The target was arsenate reductase from Pseudomonadota.

Target sequence: MQESPLSTKEKHILSCYGIKNCDTMKKAMNWLTENGFAYEFIDYKKAGVAEANLPDWSARAGWEKLLNTRGLMWKKLTDEERSAVDQSKALRLMAQYPSLIKRPVLDTGSKLLVGFSPETYAAELK

Starting nanobody, numbered sequentially along the chain: EVQVVESGGGLVQPGGSLRLSCAASGFTSSEGFIFMGWYRQAPGNQHERVAIIFDDGPTGYPDSVKGRFTISRDNAKNTGYLQMNSLKSEDTAVYYCATVIVLSGGIPKLYWGQGTQVTVSS

Predicted structure:
Amino acid sequence: MQESPLSTKEKHILSCYGIKNCDTMKKAMNWLTENGFAYEFIDYKKAGVAEANLPDWSARAGWEKLLNTRGLMWKKLTDEERSAVDQSKALRLMAQYPSLIKRPVLDTGSKLLVGFSPETYAAELK
Amino acid sequence: EVQVVESGGGLVQPGGSLRLSCAASGFTSSEGFIFMGWYRQAPGNQHERVAIIFDDGPTGYPDSVKGRFTISRDNAKNTGYLQMNSLKSEDTAVYYCATVIVLSGGIPKLYWGQGTQVTVSS
Repeated sequence: MQESPLSTKEKHILSCYGIKNCDTMKKAMNWLTENGFAYEFIDYKKAGVAEANLPDWSARAGWEKLLNTRGLMWKKLTDEERSAVDQSKALRLMAQYPSLIKRPVLDTGSKLLVGFSPETYAAELK
Repeated sequence: EVQVVESGGGLVQPGGSLRLSCAASGFTSSEGFIFMGWYRQAPGNQHERVAIIFDDGPTGYPDSVKGRFTISRDNAKNTGYLQMNSLKSEDTAVYYCATVIVLSGGIPKLYWGQGTQVTVSS
């Protein structure tokens, strides 16, 4: 982010990005609560949220980690949309169709975790 | 250094029009602009995206401005525009341009302008 961040709190609150009504999101948020981590849920399907964050996320985690090619939205894409995906196309697709972003995206300030596994969260957060 | 600078804000009466510009400069020329958006923030509100344009042409607008605002881009000048027609008092805000550019080495980066004030007042 270039200069003035969009008002982040100084507290040690994790940013948990994703979508509502998703089993993986529920598991991740339950894990965070059960393990004593404070977090804020941020819905990246709201207009502007995905596109504002995707460049930073791609730089930190890589577009290939972010792009969900195993979900329903990917299967609904046309053959042209799915073909020859590079970073620019992946970012464009994820900004157009935020459900293509693997969820959750957990931002700790220093680390960015994509997807949920209890093993990964335990190893990276503890 | 890449800079993004907005211009074209000002005072206008309800029903009037303004055209905002978003010029990207200082590039050591990765031509890889991916998308550009216009955002606005009024006092006491969170910012709102009012337009987005992708490098392959698609555009998007929220219902609050659809049909009144048009985003466009001139690739030769590395400049984006927001044409705002039929302006209303609720359009009063600071308008920010944000541009995603792929730098040399393939690293995408988001650049924000400093904002331009638009005031719609009778």

All structures and outcomes described here were predicted by computation, and none was measured in an experiment.

## Pro108 to Trp

Changing binder Pro108 to Trp in CDR3 made predicted binding far weaker than that of the starting design, which remained the baseline. The proline had rested against target Pro55, Gln87 and Leu91, whereas the mutant could not be placed reliably. The indole was probably too large for a site that suited a compact ring.

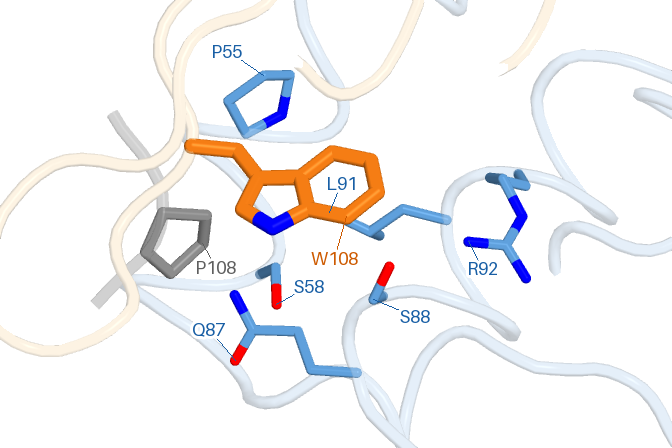
Pro108 to Trp, with the old side chain gray, the new one orange, and target residues including Pro55, Gln87 and Leu91 blue. The close-ups each come from a single predicted structure, whose polar contacts are dashed; the text counts only contacts that most of the models share.

## Ile34 to Leu

The CDR1 mutant Ile34 to Leu was predicted to bind better and became the baseline. Leucine kept the contacts with target Ser88 and Leu91 and also reached Arg92, although binder Arg49 lost touch with target Gly48. Moving the branch one carbon outward may have fitted this helix better.

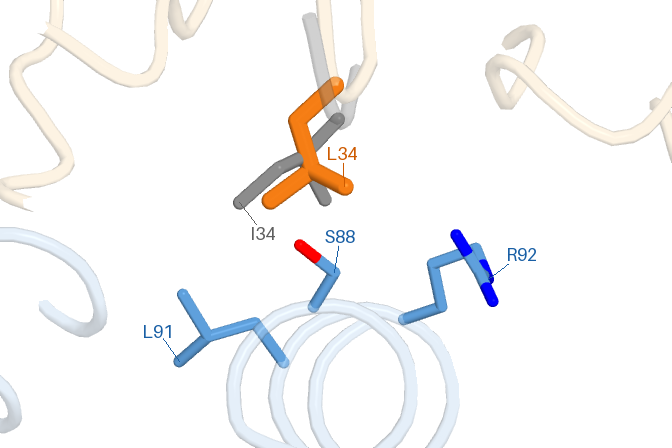
Ile34 to Leu beside target Ser88, Leu91 and Arg92.

## Asp55 to Ser

Asp55 to Ser in CDR2 left predicted binding essentially unchanged and was not kept. A salt bridge to target Arg92 dwindled to a glancing contact, while binder Pro58 settled against target Gln96. Either the bridge contributed little or the new packing offset its loss.

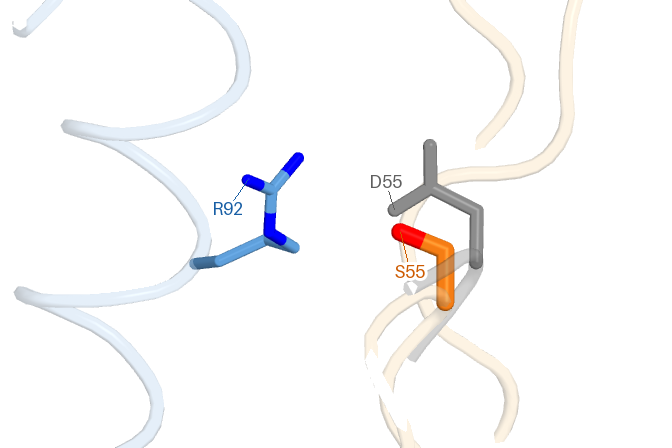
Asp55 to Ser beside target Arg92.

## Phe35 to Lys

Predicted binding was much weaker with Phe35 to Lys in CDR1. The baseline's phenyl ring lay against target Glu51, and the mutant had no dependable binding arrangement. Lysine could in principle pair with glutamate, but the position appeared to need a broad aromatic surface.

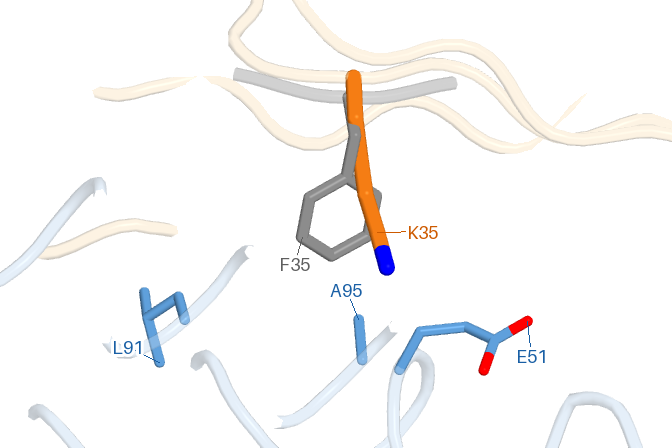
Phe35 to Lys, overlaid on the baseline pose, with target Glu51, Leu91 and Ala95.

## Glu31 to Asp

With Glu31 to Asp in CDR1, the nanobody was predicted to bind far worse. Neither residue touched the target consistently, but the binder shifted and its Asp56 no longer packed against target Arg92. The effect of shortening this side chain may therefore have been indirect.

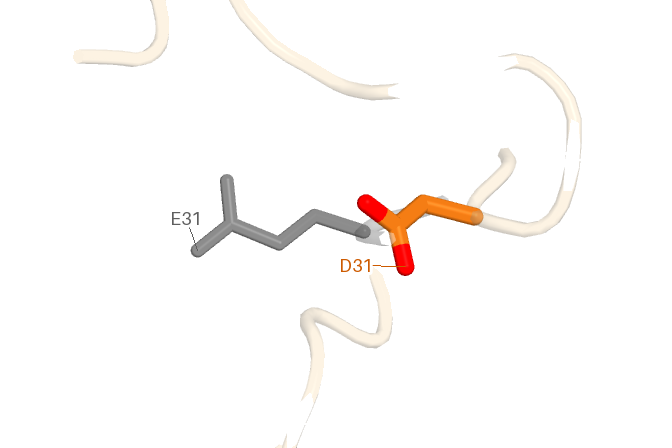
Glu31 to Asp, with no target residue near enough to be drawn.

## Val100 to Ile

The CDR3 substitution Val100 to Ile greatly weakened predicted binding. Both side chains met target Pro55, and binder framework residue His47 gained a hydrogen bond to the backbone of target Pro5. These contacts did not explain the drop, though there may have been little room for another carbon.

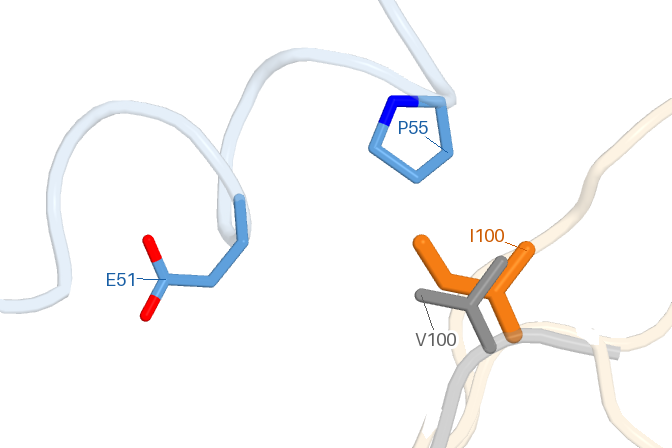
Val100 to Ile near target Glu51 and Pro55.

## Asp55 to Asn

Asp55 to Asn in CDR2 gave stronger predicted binding and joined Leu34 in the baseline. A hydrogen bond replaced the salt bridge to target Arg92. Binder Phe35 gained contact with target Leu91, and binder Glu31 formed a hydrogen bond to target Ser88 while approaching the like-charged Asp86. Together with the serine mutant, this suggested that binder position 55 did not need a charge, perhaps because neighbouring Asp56 already paired with the arginine.

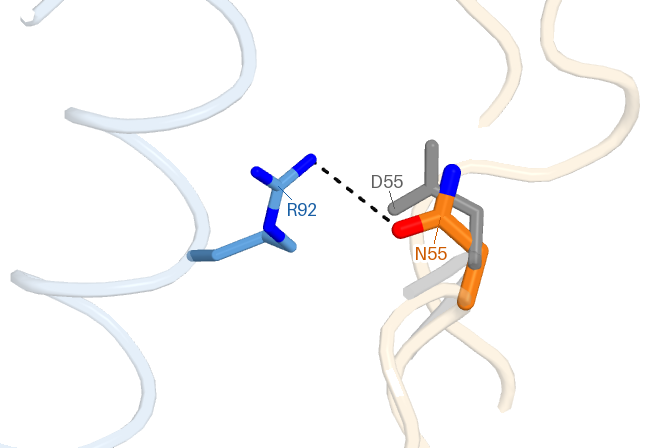
Asp55 to Asn next to target Arg92.

## Pro108 to Leu

The Pro108 to Leu mutant in CDR3 was predicted to bind much worse. Leucine still touched target Gln87 and Leu91 but missed Pro55. Binder Leu34 lost target Leu91, and binder Glu31 left target Ser88 and Asp86. As with tryptophan, extra hydrophobic bulk seemed a poor replacement for proline's small ring and restrained backbone.

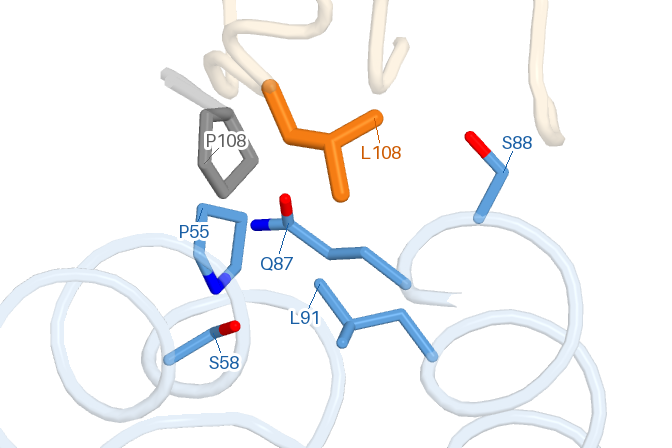
Pro108 to Leu among target Pro55, Ser58, Gln87, Ser88 and Leu91.

## Asn55 to Gln

Lengthening Asn55 to Gln in CDR2 left predicted binding far weaker. Asparagine had hydrogen-bonded to target Arg92, but glutamine gave no trustworthy complex. Both carry an amide, and the smaller serine had been tolerated earlier, so the added length was the likely problem.

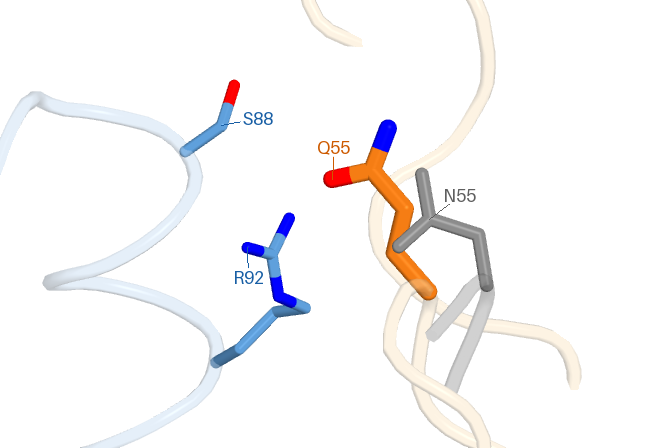
Asn55 to Gln, overlaid on the baseline pose, with target Ser88 and Arg92.

## Gly106 to Thr

Predicted binding was weaker after Gly106 to Thr in CDR3. The backbone hydrogen bond to target Gln87 survived, but binder Phe35 lost target Leu91, and binder Glu31 moved away from target Asp86. A branched residue may have restricted a loop shape that glycine allowed.

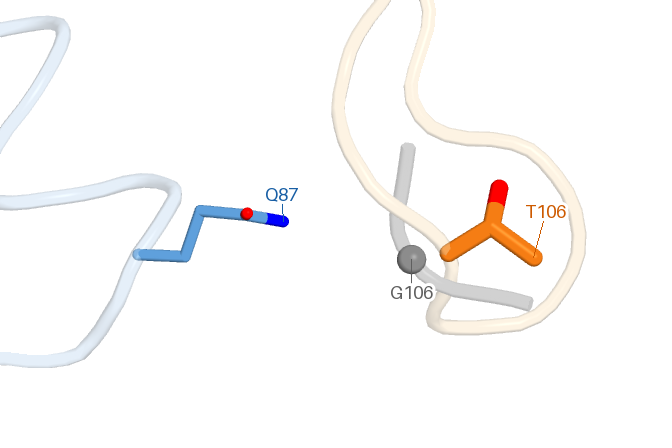
Gly106 to Thr beside target Gln87.

## Phe35 to Trp

Phe35 to Trp in CDR1 strengthened predicted binding and was carried forward with Leu34 and Asn55. Tryptophan retained target Glu51, Leu91 and Ala95 and added Leu54, Pro55 and Arg92. Its larger ring probably filled the space between these helical stretches more completely. Binder Arg49 also regained target Gly48, and binder Glu31 no longer sat near target Asp86, possibly easing repulsion.

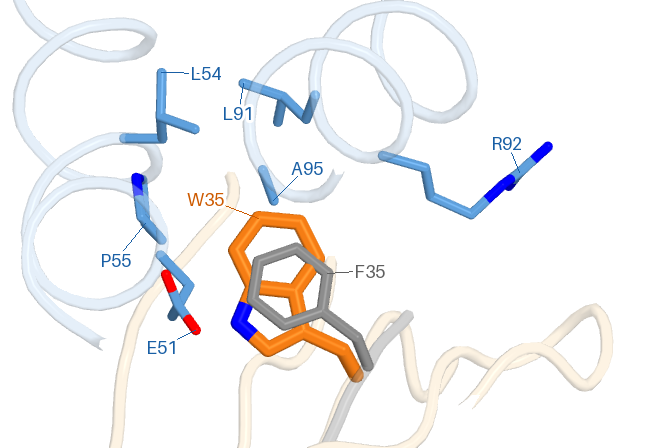
Phe35 to Trp among target Glu51, Leu54, Pro55, Leu91, Arg92 and Ala95.

## Phe54 to Asn

The nanobody was predicted to bind far worse with Phe54 to Asn in CDR2. The ring had covered target Arg92, Ala95 and Gln96, and without it the binder's placement was uncertain. A short polar side chain presumably could not replace that packing.

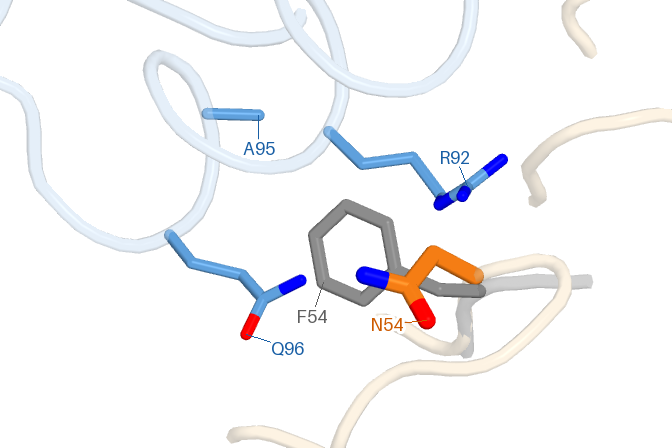
Phe54 to Asn, overlaid on the baseline pose, with target Arg92, Ala95 and Gln96.

## Leu34 to His

Much weaker predicted binding followed Leu34 to His in CDR1. Leucine had nestled against target Ser88, Leu91 and Arg92, while the mutant found no convincing fit. A flat, polar imidazole seemed ill suited to a patch that had accepted both aliphatic residues.

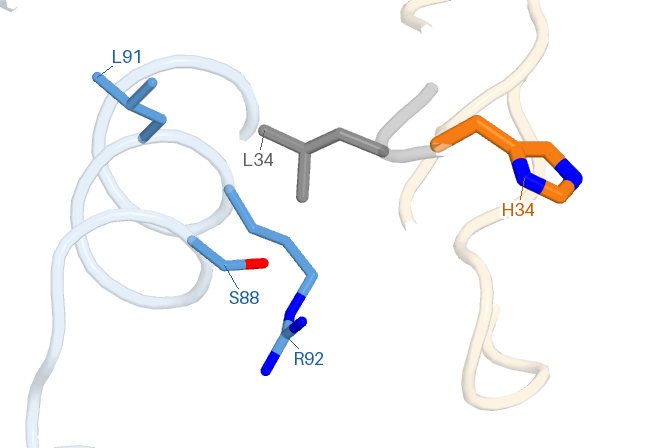
Leu34 to His near target Ser88, Leu91 and Arg92.

## Asp56 to Ser

The CDR2 mutant Asp56 to Ser was predicted to bind worse. Aspartate had both packed against target Arg92 and formed a salt bridge with it, whereas serine only grazed Arg92 and Gln96. Charge appeared to matter more here than at binder position 55, although the lost packing could also have contributed.

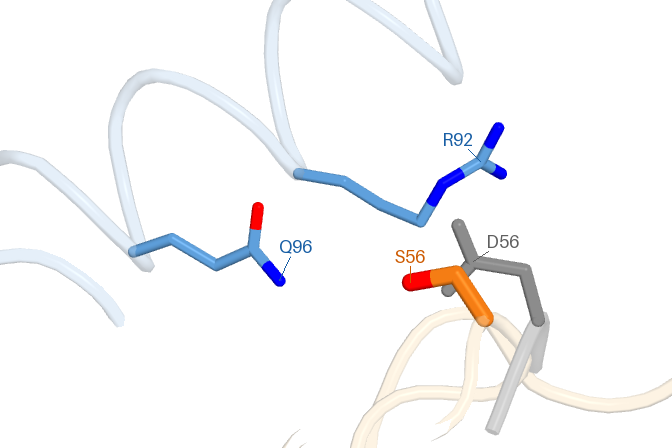
Asp56 to Ser beside target Arg92 and Gln96.

## Ile107 to Val

Trimming Ile107 to Val in CDR3 made no appreciable difference to predicted binding, and the baseline kept isoleucine. The old side chain only brushed target Ala59, and the new one brushed Ala59 and Gln87. Such a peripheral position probably had little packing to lose.

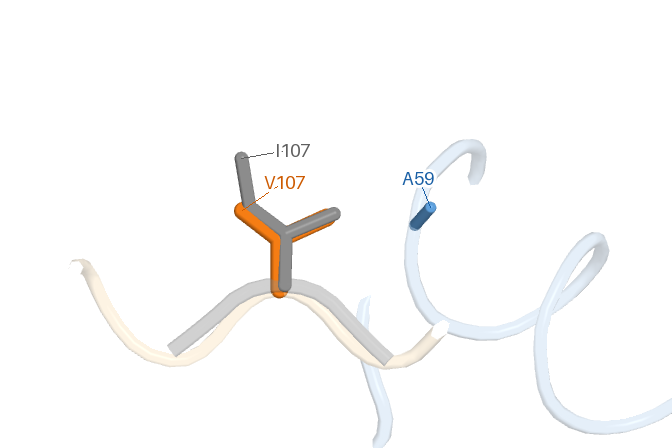
Ile107 to Val near target Ala59.

## Phe54 to Thr

For Phe54 to Thr in CDR2, predicted binding was far weaker. No reliable complex emerged once the ring lying on target Arg92, Ala95 and Gln96 was removed. Like the asparagine mutant, this pointed to a need for a large nonpolar face.

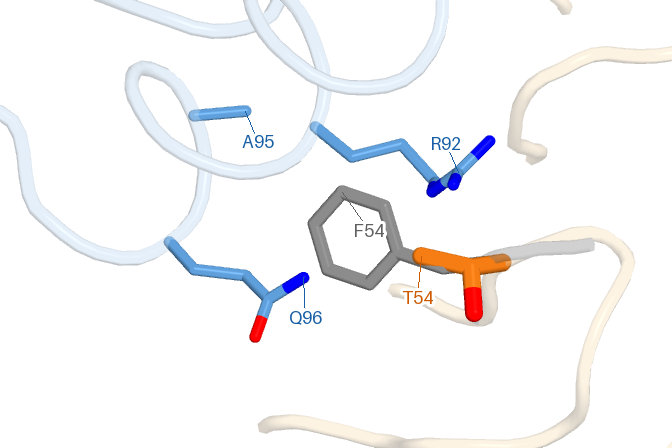
Phe54 to Thr, overlaid on the baseline pose, with target Arg92, Ala95 and Gln96.

## Trp35 to Pro

Trp35 to Pro in CDR1 sharply weakened predicted binding. Tryptophan had spanned the target surface from Glu51 and Pro55 across to Leu91 and Ala95. Proline made no lasting contact, and the binder sat differently on the target. Loss of the indole was the likely cause, perhaps compounded by backbone distortion.

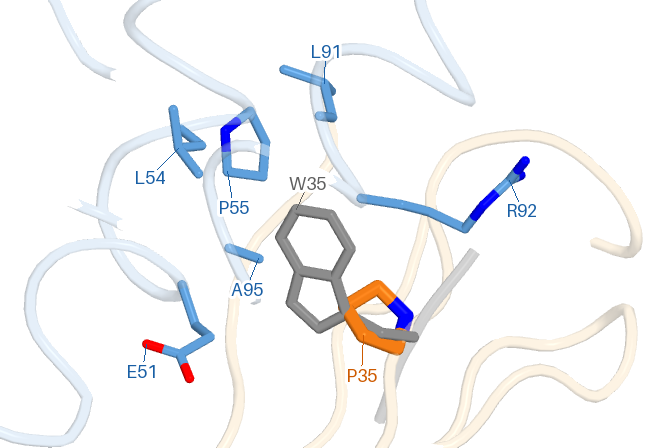
Trp35 to Pro among target Glu51, Leu54, Pro55, Leu91, Arg92 and Ala95.

## Final design and target preferences

The best design combined Ile34 to Leu, Asp55 to Asn and Phe35 to Trp, and was predicted to bind far better than the start.

Final sequence: EVQVVESGGGLVQPGGSLRLSCAASGFTSSEGFLWMGWYRQAPGNQHERVAIIFNDGPTGYPDSVKGRFTISRDNAKNTGYLQMNSLKSEDTAVYYCATVIVLSGGIPKLYWGQGTQVTVSS

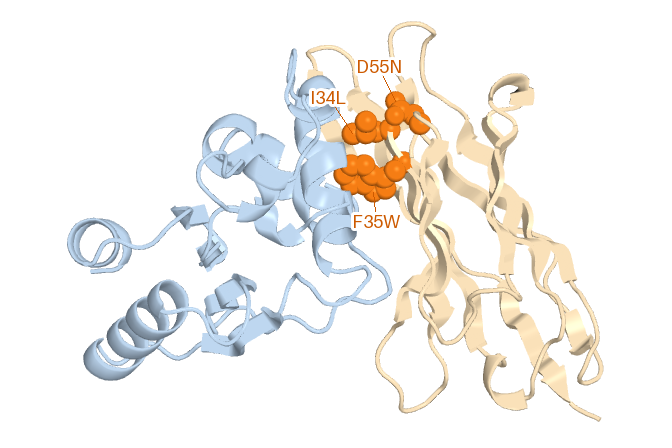
The whole final complex, with the target pale blue, the binder pale orange and side chains that differ from the start as orange spheres.

The predictions favored closely fitted nonpolar side chains against the target's helices. These were Trp35 reaching from target Glu51 and Pro55 to Leu91, Leu34 against target Ser88, Leu91 and Arg92, and Phe54 over target Arg92, Ala95 and Gln96. Around target Arg92, they preferred a short amide at binder position 55 and an acid at 56. In CDR3 they favored compact residues: Val100 and Pro108 against target Pro55, and Gly106 with its backbone bonded to target Gln87. Binder Arg49 also formed a salt bridge with target Glu51 but was never varied.

The predictions disfavored added bulk at binder positions 100, 106 and 108, a longer amide at 55, histidine at 34, serine at 56, and loss of the aromatic ring at 35 or 54. They also disfavored shortening binder Glu31, even though it had no consistent target contact when that substitution was tried.